The starting design was a 113-residue nanobody directed at an ArsR/SmtB family transcription factor from Pseudonocardia nigra. All structures and binding effects described here were predicted by computer, not measured at the bench.

Target sequence: MGGRDVEKVFAALGDSTRLKLLRYVLHEEHSVSRCTEYVGLSQGAVSKQLTALARAGVLVRRRANRRTYYRVAEPEVLERMLADAESFLPRTPE

Starting binder: EVQLVESGGGVVQPGGSLRLSCVASRIIVGDRWMAWYRQTPGNQRDWLATITRSGSIEYADSVKGRFTVSRDNAKNTVYLQMNSLRPEDTALYYCRDLRSGYWGQGTLVTVSS

Structure prediction before any mutation:
């Protein structure tokens, strides 16, 4: 059960809302409120997802001026993981 | 070796438009995540936009609404349409194949009166 941290990383990527959030903060740090506007869910739900991603080590939290911001811990690594994962999908005709 | 050749840079007045091209060799741009970056002297390259294999696009806040990425898979080319240009958009512009990490040589955009 415990001690499978790689599992946590892959589990974090296996959700459409989390993937949307990860794409949004991949290259630019954003506040919880901006992430909430981006995905269109409640702030509580978005905050919970961002917290889960940070606990998995995918995101890093930063607090400033009564706001909470998130960025990707290893943006080039995550970006390559996402791009490589897309390669498993069937090619769409041009 | 992956080769990326940017072109279309030049001198333009504020408020003007330019279209940059990135022609790729030895990869198929439609199979890749391709990105545009820019760089001013003495600074790191700043990310501007990424187009995924599926065609989904994300933009940096600083250019959203002014810049548009597109691609033409038949010509193996990625484009950056730049509108409402400002002096602060003056930079060397690069495209990048994110899988290989390769960069082009860059094309210079100068926005001044």
């Amino acid at each position: 059960m415990g001690g499978r941290d790689v599992e946590k990383v892959f589990a974090a990527l296996g959700d459409s809302t989390r993937l949307k959030l990860l794409r949004y903060v991949l290259h630019e740090e954003h506040s919880v409120s901006r992430c909430t506007e981006y995905v269109g869910l409640s702030q509580g739900a978005v905050s919970k997802q961002l917290t889960a991603l940070a606990r998995a080590g995918v995101l890093v939290r930063r607090r400033a001026n009564r706001r909470t911001y998130y960025r990707v811990a290893e943006p080039e690594v995550l970006e390559r993981m996402l791009a490589d994962a897309e390669s498993f999908l069937p090619r769409t005709p041009e | 070796e992956v080769q990326l050749v940017e072109s279309g840079g030049g001198v333009v007045q504020p408020g003007g438009s330019l279209r940059l091209s990135c022609v790729a060799s030895r990869i198929i741009v439609g199979d890749r995540w391709m990105a545009w970056y820019r760089q001013t002297p003495g600074n790191q390259r700043d990310w501007l936009a990424t187009i995924t294999r599926s065609g989904s696009i994300e933009y940096a806040d600083s250019v959203k609404g002014r810049f548009t990425v597109s691609r033409d898979n038949a010509k193996n080319t990625v484009y950056l349409q730049m509108n409402s240009l400002r002096p602060e958009d003056t930079a060397l512009y690069y495209c990048r194949d994110l899988r290989s990490g390769y960069w082009g040589q860059g094309t210079l955009v100068t926005v001044s009166s």

Numbering runs sequentially along each chain, not by an antibody scheme. The binder's Trp33, in CDR1, lay against the target's helical residues Arg23, Glu79, Leu82 and Ala83. It hydrogen-bonded to target Glu86, as did Arg53 and Ser54 of CDR2, while binder Ser56 and Glu58 met target Arg23. Framework Trp47 rested on target His27 and Glu28, and salt bridges joined binder Asp31, Asp61, Arg96 and Arg99 to target Arg91, Arg34, Glu76 and Asp84, respectively.

## Candidate 1

The binder received alanine in place of Gly55 in CDR2 and tyrosine in place of Arg96 in CDR3. Only the arginine had held a steady contact, its salt bridge to target Glu76. The variant behaved as an improved binder in the prediction and became the current lead. Neither new residue engaged the target steadily, and binder Arg99 lost its bridge to target Asp84, so the contacts did not explain the gain.

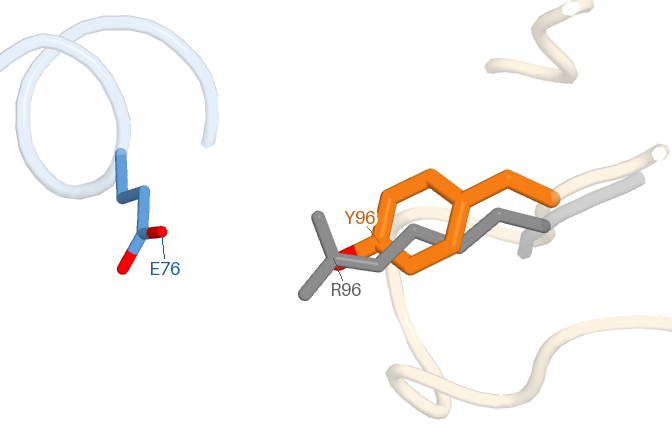
Tyrosine (orange, new) in place of binder Arg96 (gray, old), with target Glu76 (blue). Dashes in these pictures mark polar contacts in a single prediction; the description keeps to bonds found in a majority of the models.

## Candidate 2

Arginine went in place of Ser56, which grazed target Arg23, and asparagine in place of CDR3's Leu98, which lay against target Glu79 and made a backbone hydrogen bond to Arg80. This binder was a far weaker predicted hit than the current lead. It could not be placed reliably. Repulsion from target Arg23 or lost leucine packing could have been responsible.

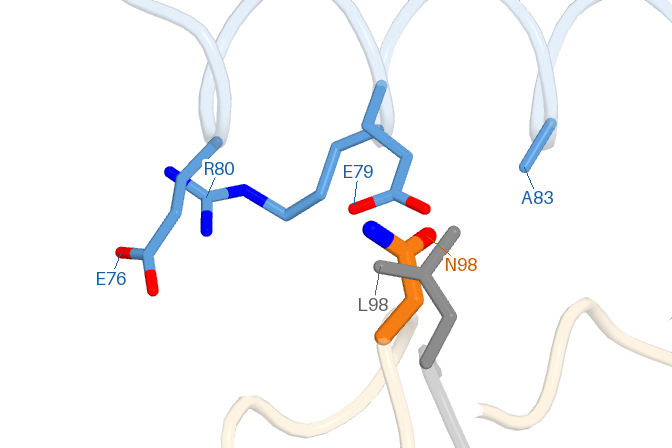
Asparagine in place of binder Leu98, with target Glu76, Glu79, Arg80 and Ala83.

## Candidate 3

This candidate had arginine in place of Ser54, which hydrogen-bonded to target Glu86 through both backbone and side chain. The prediction was that the mutation strengthened binding, and it was kept. Arg54 retained the backbone bond, lay along target Glu86 and Leu89, and hydrogen-bonded to Thr92 and the Pro90 backbone. Binder Thr52 also gained a bond to target Glu86. The longer side chain probably helped by reaching the loop beyond the target's helix.

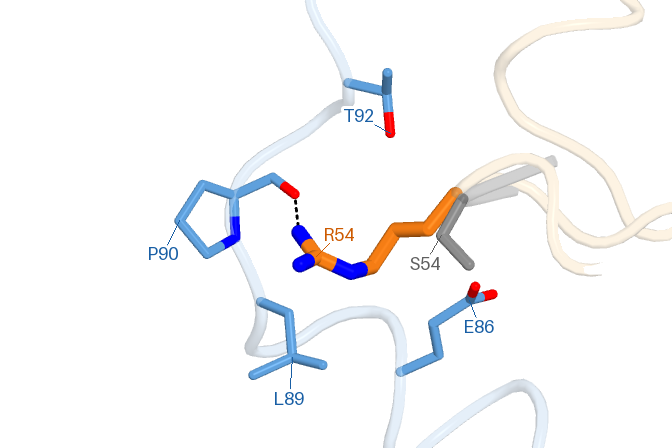
Arginine in place of binder Ser54, with target Glu86, Leu89, Pro90 and Thr92.

## Candidate 4

Leucine was tried in place of Arg53, which pressed against target Glu86 and hydrogen-bonded to the backbone of Glu86 and Leu89. Predicted binding was sharply down against the current lead, with no dependable pose. Leucine's side chain cannot donate hydrogen bonds, which likely loosened the hold on the end of the target helix.

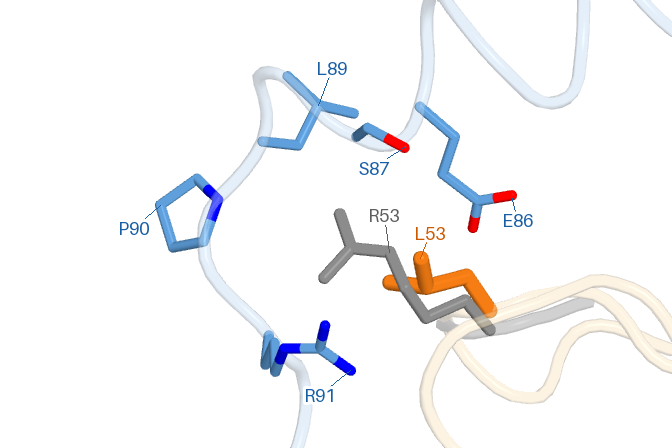
Leucine in place of binder Arg53, with target Glu86, Leu89 and Arg91.

## Candidate 5

Lysine went in place of both Thr52 and Arg53. The threonine had hydrogen-bonded to target Glu86, and the arginine to the target backbone. All told, the variant was predicted to bind far more weakly, and its position was uncertain. Lysine preserved the charge at 53, hinting that arginine's broad hydrogen-bonding tip mattered, though crowding at 52 was also possible.

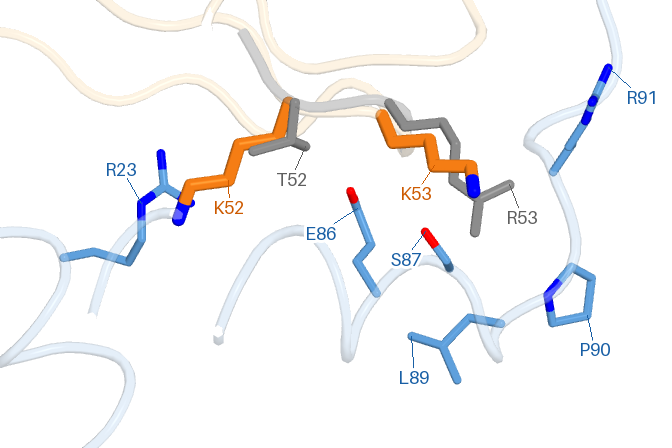
Lysines in place of binder Thr52 and Arg53, overlaid on the earlier pose, with target Arg23, Glu86 and Leu89.

## Candidate 6

The mutation was histidine in place of Thr50, a CDR2 residue in faint contact with target Arg23, His27 and Glu79. As modelled, the variant behaved as a poorer binder than the current lead. His50 only brushed target Leu26 and His27, while binder Trp33 exchanged its contacts with target Arg23 and Glu86 for Leu26. The bulkier ring may have nudged the tryptophan aside.

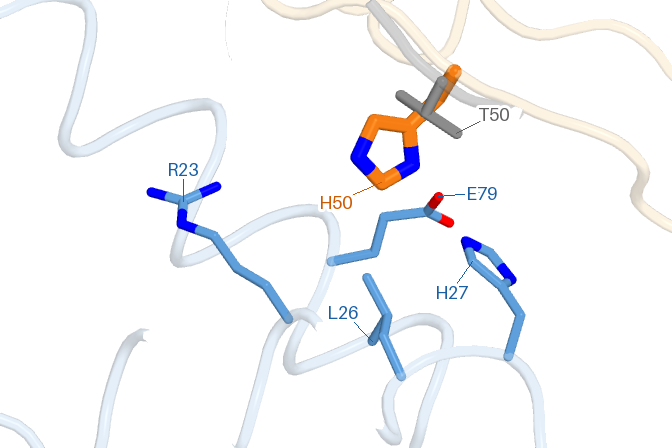
Histidine in place of binder Thr50, with target Arg23, Leu26, His27 and Glu79.

## Candidate 7

This candidate combined glycine in place of Arg53, the partner of target Glu86 and Leu89, with histidine in place of Arg99, which skimmed target Arg80. The binder came out as a much weaker computed hit than the current lead. No convincing complex formed. Removing the side chain at 53 seemed the likelier cause, although the mutations were not separated.

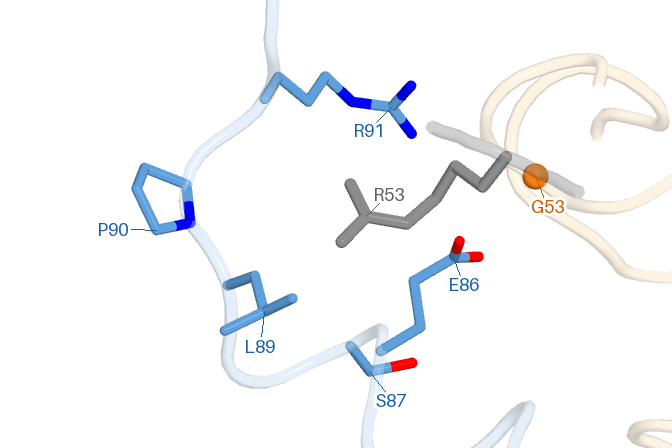
Glycine in place of binder Arg53, with target Glu86, Leu89 and Arg91.

## Candidate 8

The binder took lysine in place of Trp33, glutamine in place of Arg53 and isoleucine in place of Leu98. Trp33 had covered the target's helical face, Arg53 had held its backbone, and Leu98 had rested on its Glu79. The expectation from the model was that these mutations greatly weakened binding. With no trustworthy pose, loss of the broad aromatic ring was only one plausible cause.

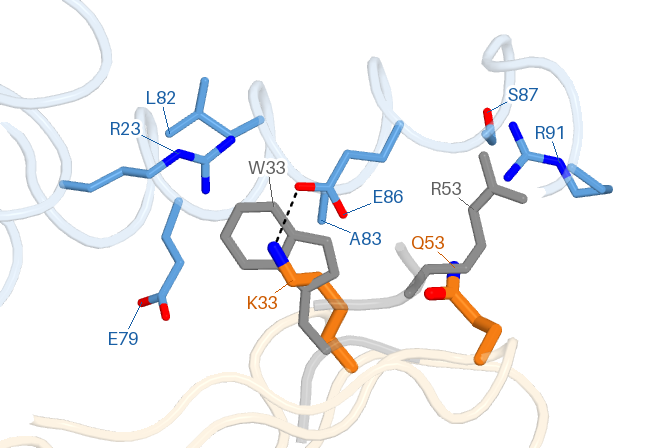
Lysine in place of binder Trp33 and glutamine in place of Arg53, with target Arg23, Leu82, Ala83 and Glu86.

## Candidate 9

Aspartate went in place of both Ser56 and Glu58, and leucine in place of Arg99. Ser56 had grazed target Arg23, Glu58 had contacted target Arg23 and Tyr38, and Arg99 had skimmed target Arg80. Predicted binding was up, making this the current lead. Both aspartates formed salt bridges with target Arg23, while Leu99 remained peripheral. The charge pairing plausibly outweighed Asp56's closeness to the target's negative Glu86, but no mutation was tested alone.

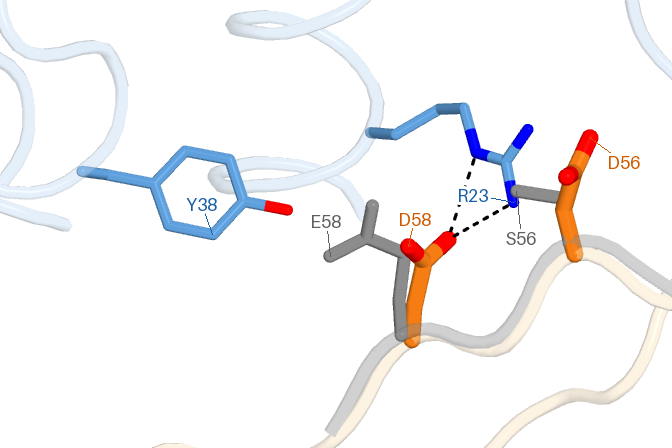
Aspartates in place of binder Ser56 and Glu58, with target Arg23 and Tyr38.

## Candidate 10

Tyrosine stood in place of Arg53, which bonded to target Glu86 and Leu89, and lysine in place of Leu98, which leaned on target Glu79. Overall, the variant was computed to bind much more weakly than the current lead. It found no reliable seat, perhaps because both CDR2 bonding and CDR3 packing were disturbed.

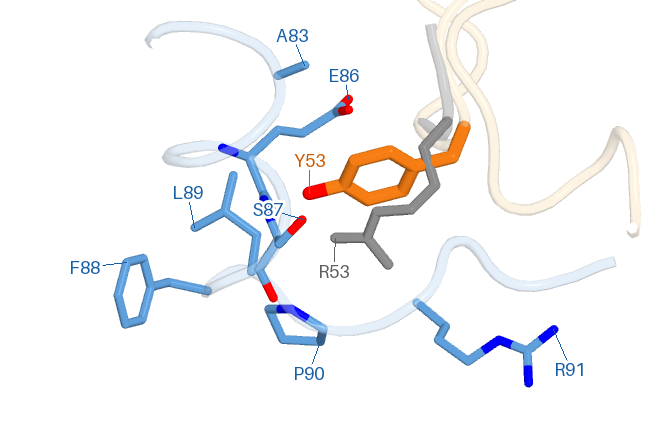
Tyrosine in place of binder Arg53, overlaid on the earlier pose, with target Glu86, Ser87 and Leu89.

## Candidate 11

Leucine went in place of both Thr52 and Arg53, each hydrogen-bonded to target Glu86. The variant behaved as a compromised binder in the model, relative to the current lead. Both leucines lay against target Glu86, and Leu53 also met target Ser87, but the side-chain hydrogen bonds were gone. Packing apparently substituted only partly. Why a pose survived here but not in candidate 4 was unclear.

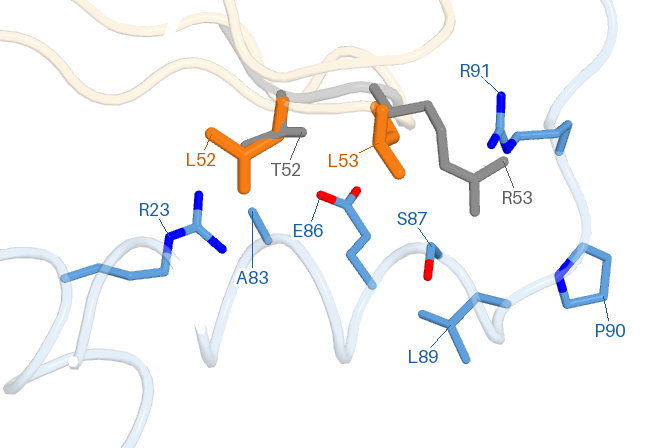
Leucines in place of binder Thr52 and Arg53, with target Glu86, Ser87 and Leu89.

## Candidate 12

This candidate had leucine in place of Arg54, which contacted target Glu86, Leu89 and Pro90, and glutamate in place of Leu99, which scarcely reached target Arg80. It was a stronger predicted hit than the current lead and replaced it. Leu54 kept the backbone bond and nestled against target Glu86, Leu89 and Arg91, while Glu99 stayed marginal. Nonpolar packing, or a better charge match near target Arg91 and Arg80, may have helped.

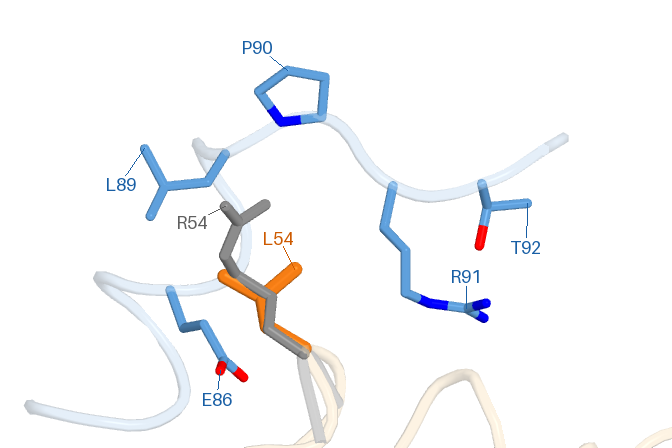
Leucine in place of binder Arg54, with target Glu86, Leu89, Pro90 and Arg91.

## Candidate 13

Arginine returned in place of Tyr96, which had no lasting target contact. The prediction was that this greatly weakened binding relative to the current lead. The salt bridge to target Glu76 reappeared, but binder Thr52 and Arg53 lost hydrogen bonds around target Glu86 and Leu89. Position 96 seemed to act indirectly, perhaps by affecting how CDR2 sat.

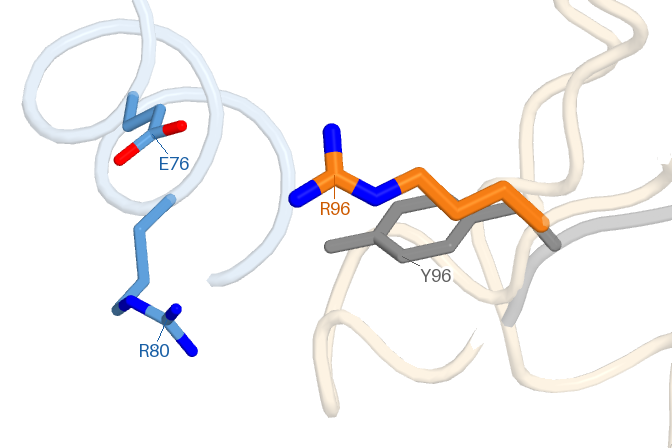
Arginine in place of binder Tyr96, with target Glu76 and Arg80.

## Candidate 14

Alanine went in place of CDR2's Ile57, which brushed target Arg23, and tyrosine in place of Leu98, beside target Glu79. Computed binding was far down against the current lead. Ala57 made no steady contact, Tyr98 reached target Leu26 and His27 as well as Glu79, and the binder shifted. Its Arg53 and Leu54 lost hydrogen bonds, suggesting that the new contacts came at CDR2's expense.

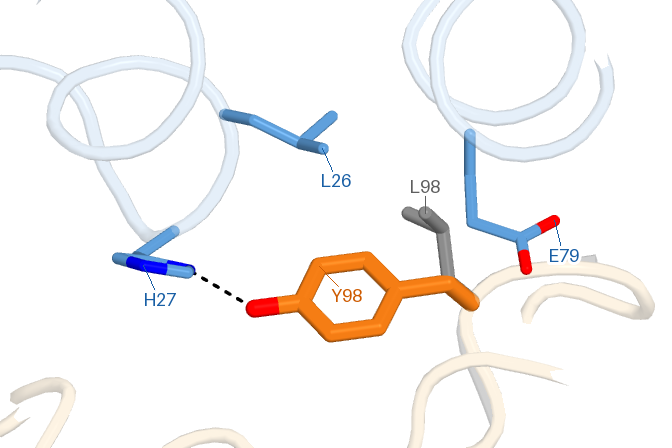
Tyrosine in place of binder Leu98, the old binder overlaid on the new pose, with target Leu26, His27 and Glu79.

## Candidate 15

The mutations were tyrosine in place of Asp58, salt-bridged to target Arg23, and aspartate in place of Leu98, which rested on target Glu79. All told, the variant was expected to bind far more weakly than the current lead. Its placement was unresolved. A lost salt bridge and a new acid facing target Glu79 were both reasonable suspects.

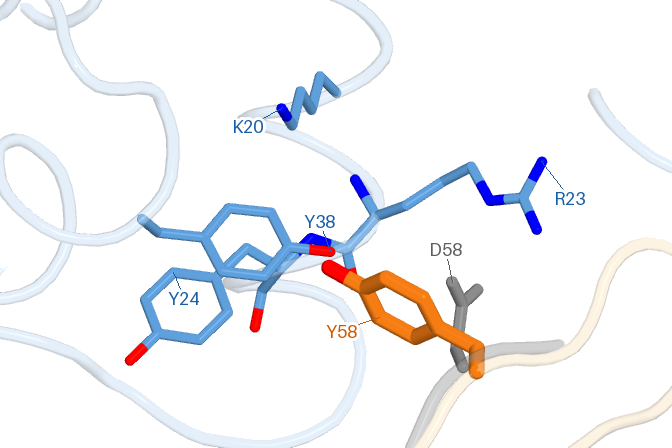
Tyrosine in place of binder Asp58, overlaid on the earlier pose, with target Lys20, Arg23, Tyr24 and Tyr38.

## Candidate 16

Glutamate was put in place of Arg53, which bonded to the target backbone near the like-charged target Arg91. The modelled variant behaved as a severely compromised binder, lacking a credible pose. Any relief of repulsion apparently counted for little, probably because glutamate cannot donate hydrogen bonds to backbone carbonyls.

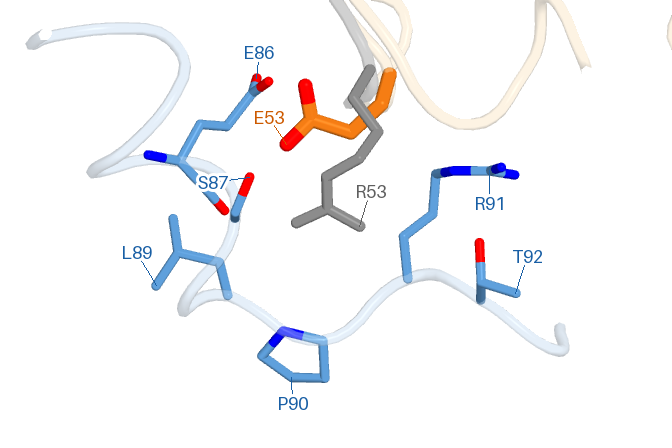
Glutamate in place of binder Arg53, overlaid on the earlier pose, with target Glu86, Leu89 and Arg91.

## Candidate 17

Isoleucine went in place of Thr52, a hydrogen-bond partner of target Glu86. This binder was a far weaker predicted hit than the current lead and could not be positioned with confidence. Both side chains are branched, so the missing hydroxyl or the added bulk was the likely cause.

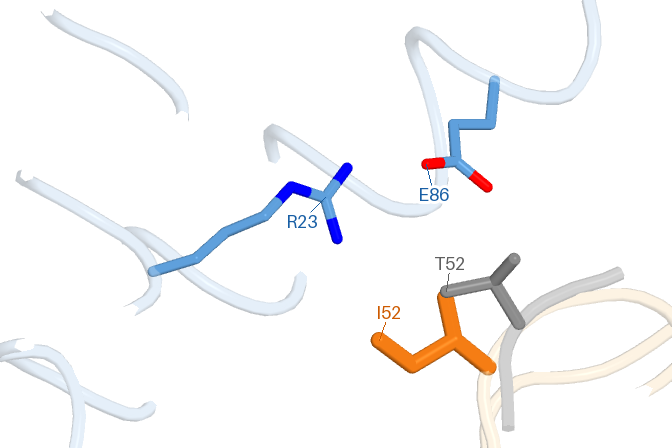
Isoleucine in place of binder Thr52, with target Arg23 and Glu86.

## Candidate 18

Serine was tried in place of Arg53, which reached the backbone of target Glu86 and Leu89. The model suggested that this greatly weakened binding. Ser53 hydrogen-bonded to target Glu86, but binder Thr52 and Leu54 lost their own bonds to it. Serine was presumably too short to reproduce arginine's hold on the backbone.

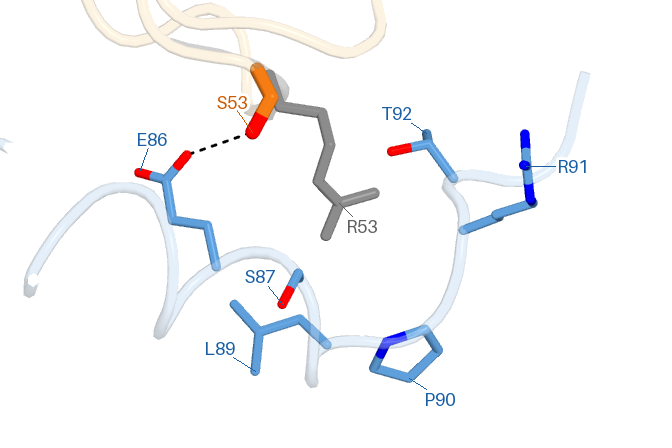
Serine in place of binder Arg53, with target Glu86, Ser87 and Leu89.

## Candidate 19

Phenylalanine went in place of Glu99, which lightly touched target Arg80. Predicted binding was down against the current lead. Phe99 made similarly faint contact, while binder Thr52 and Leu54 lost hydrogen bonds to target Glu86. Weaker attraction to target Arg80 was possible, but the local contacts did not explain the result.

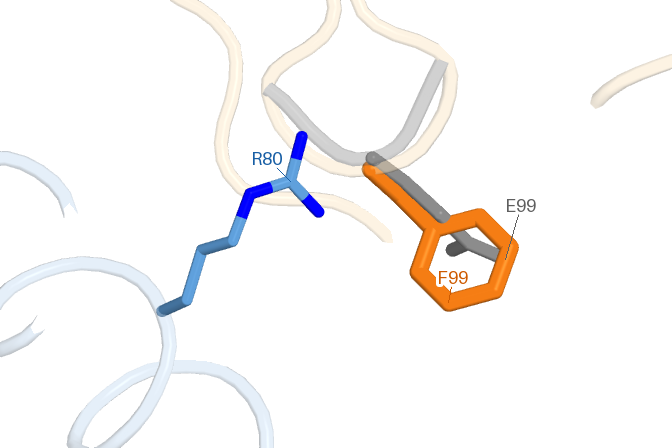
Phenylalanine in place of binder Glu99, with target Arg80.

## The resulting design

Candidate 12 was the best overall, with a confidently modelled interface and far better predicted binding than the start. It carried Leu54, Ala55, Asp56, Asp58, Tyr96 and Glu99.

Final binder: EVQLVESGGGVVQPGGSLRLSCVASRIIVGDRWMAWYRQTPGNQRDWLATITRLADIDYADSVKGRFTVSRDNAKNTVYLQMNSLRPEDTALYYCYDLESGYWGQGTLVTVSS

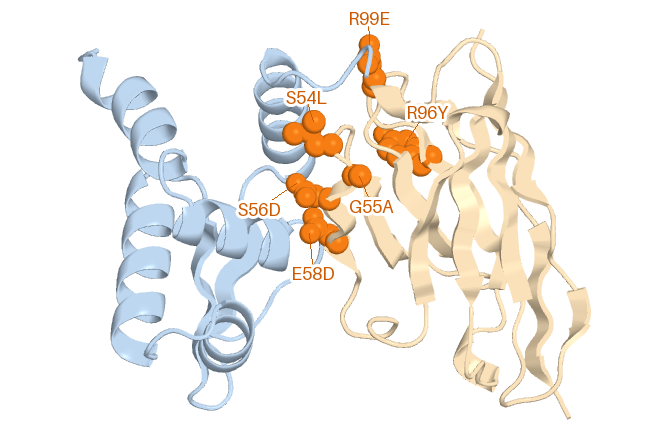
The final complex, with the target pale blue, the binder pale orange and side chains differing from the start as orange spheres.

The predictions favored a binder centered on target Glu86 and the loop after it. That meant threonine at 52 to hydrogen-bond to the glutamate, arginine at 53 to hold the target backbone, and a side chain at 54 large enough to lie against target Leu89, leucine in the best design. Every candidate replacing binder Arg53 fared worse.

The favored designs also kept Trp33 across the target helices and Leu98 against target Glu79, and gained aspartates at 56 and 58 facing target Arg23, although these positions were only varied in combinations. Tyrosine was preferred to arginine at 96, and glutamate to phenylalanine at 99, despite little direct contact.

The predictions argued against histidine at 50, larger residues without a hydroxyl at 52, and any new contact, even a salt bridge, that cost CDR2 its hydrogen bonds around target Glu86.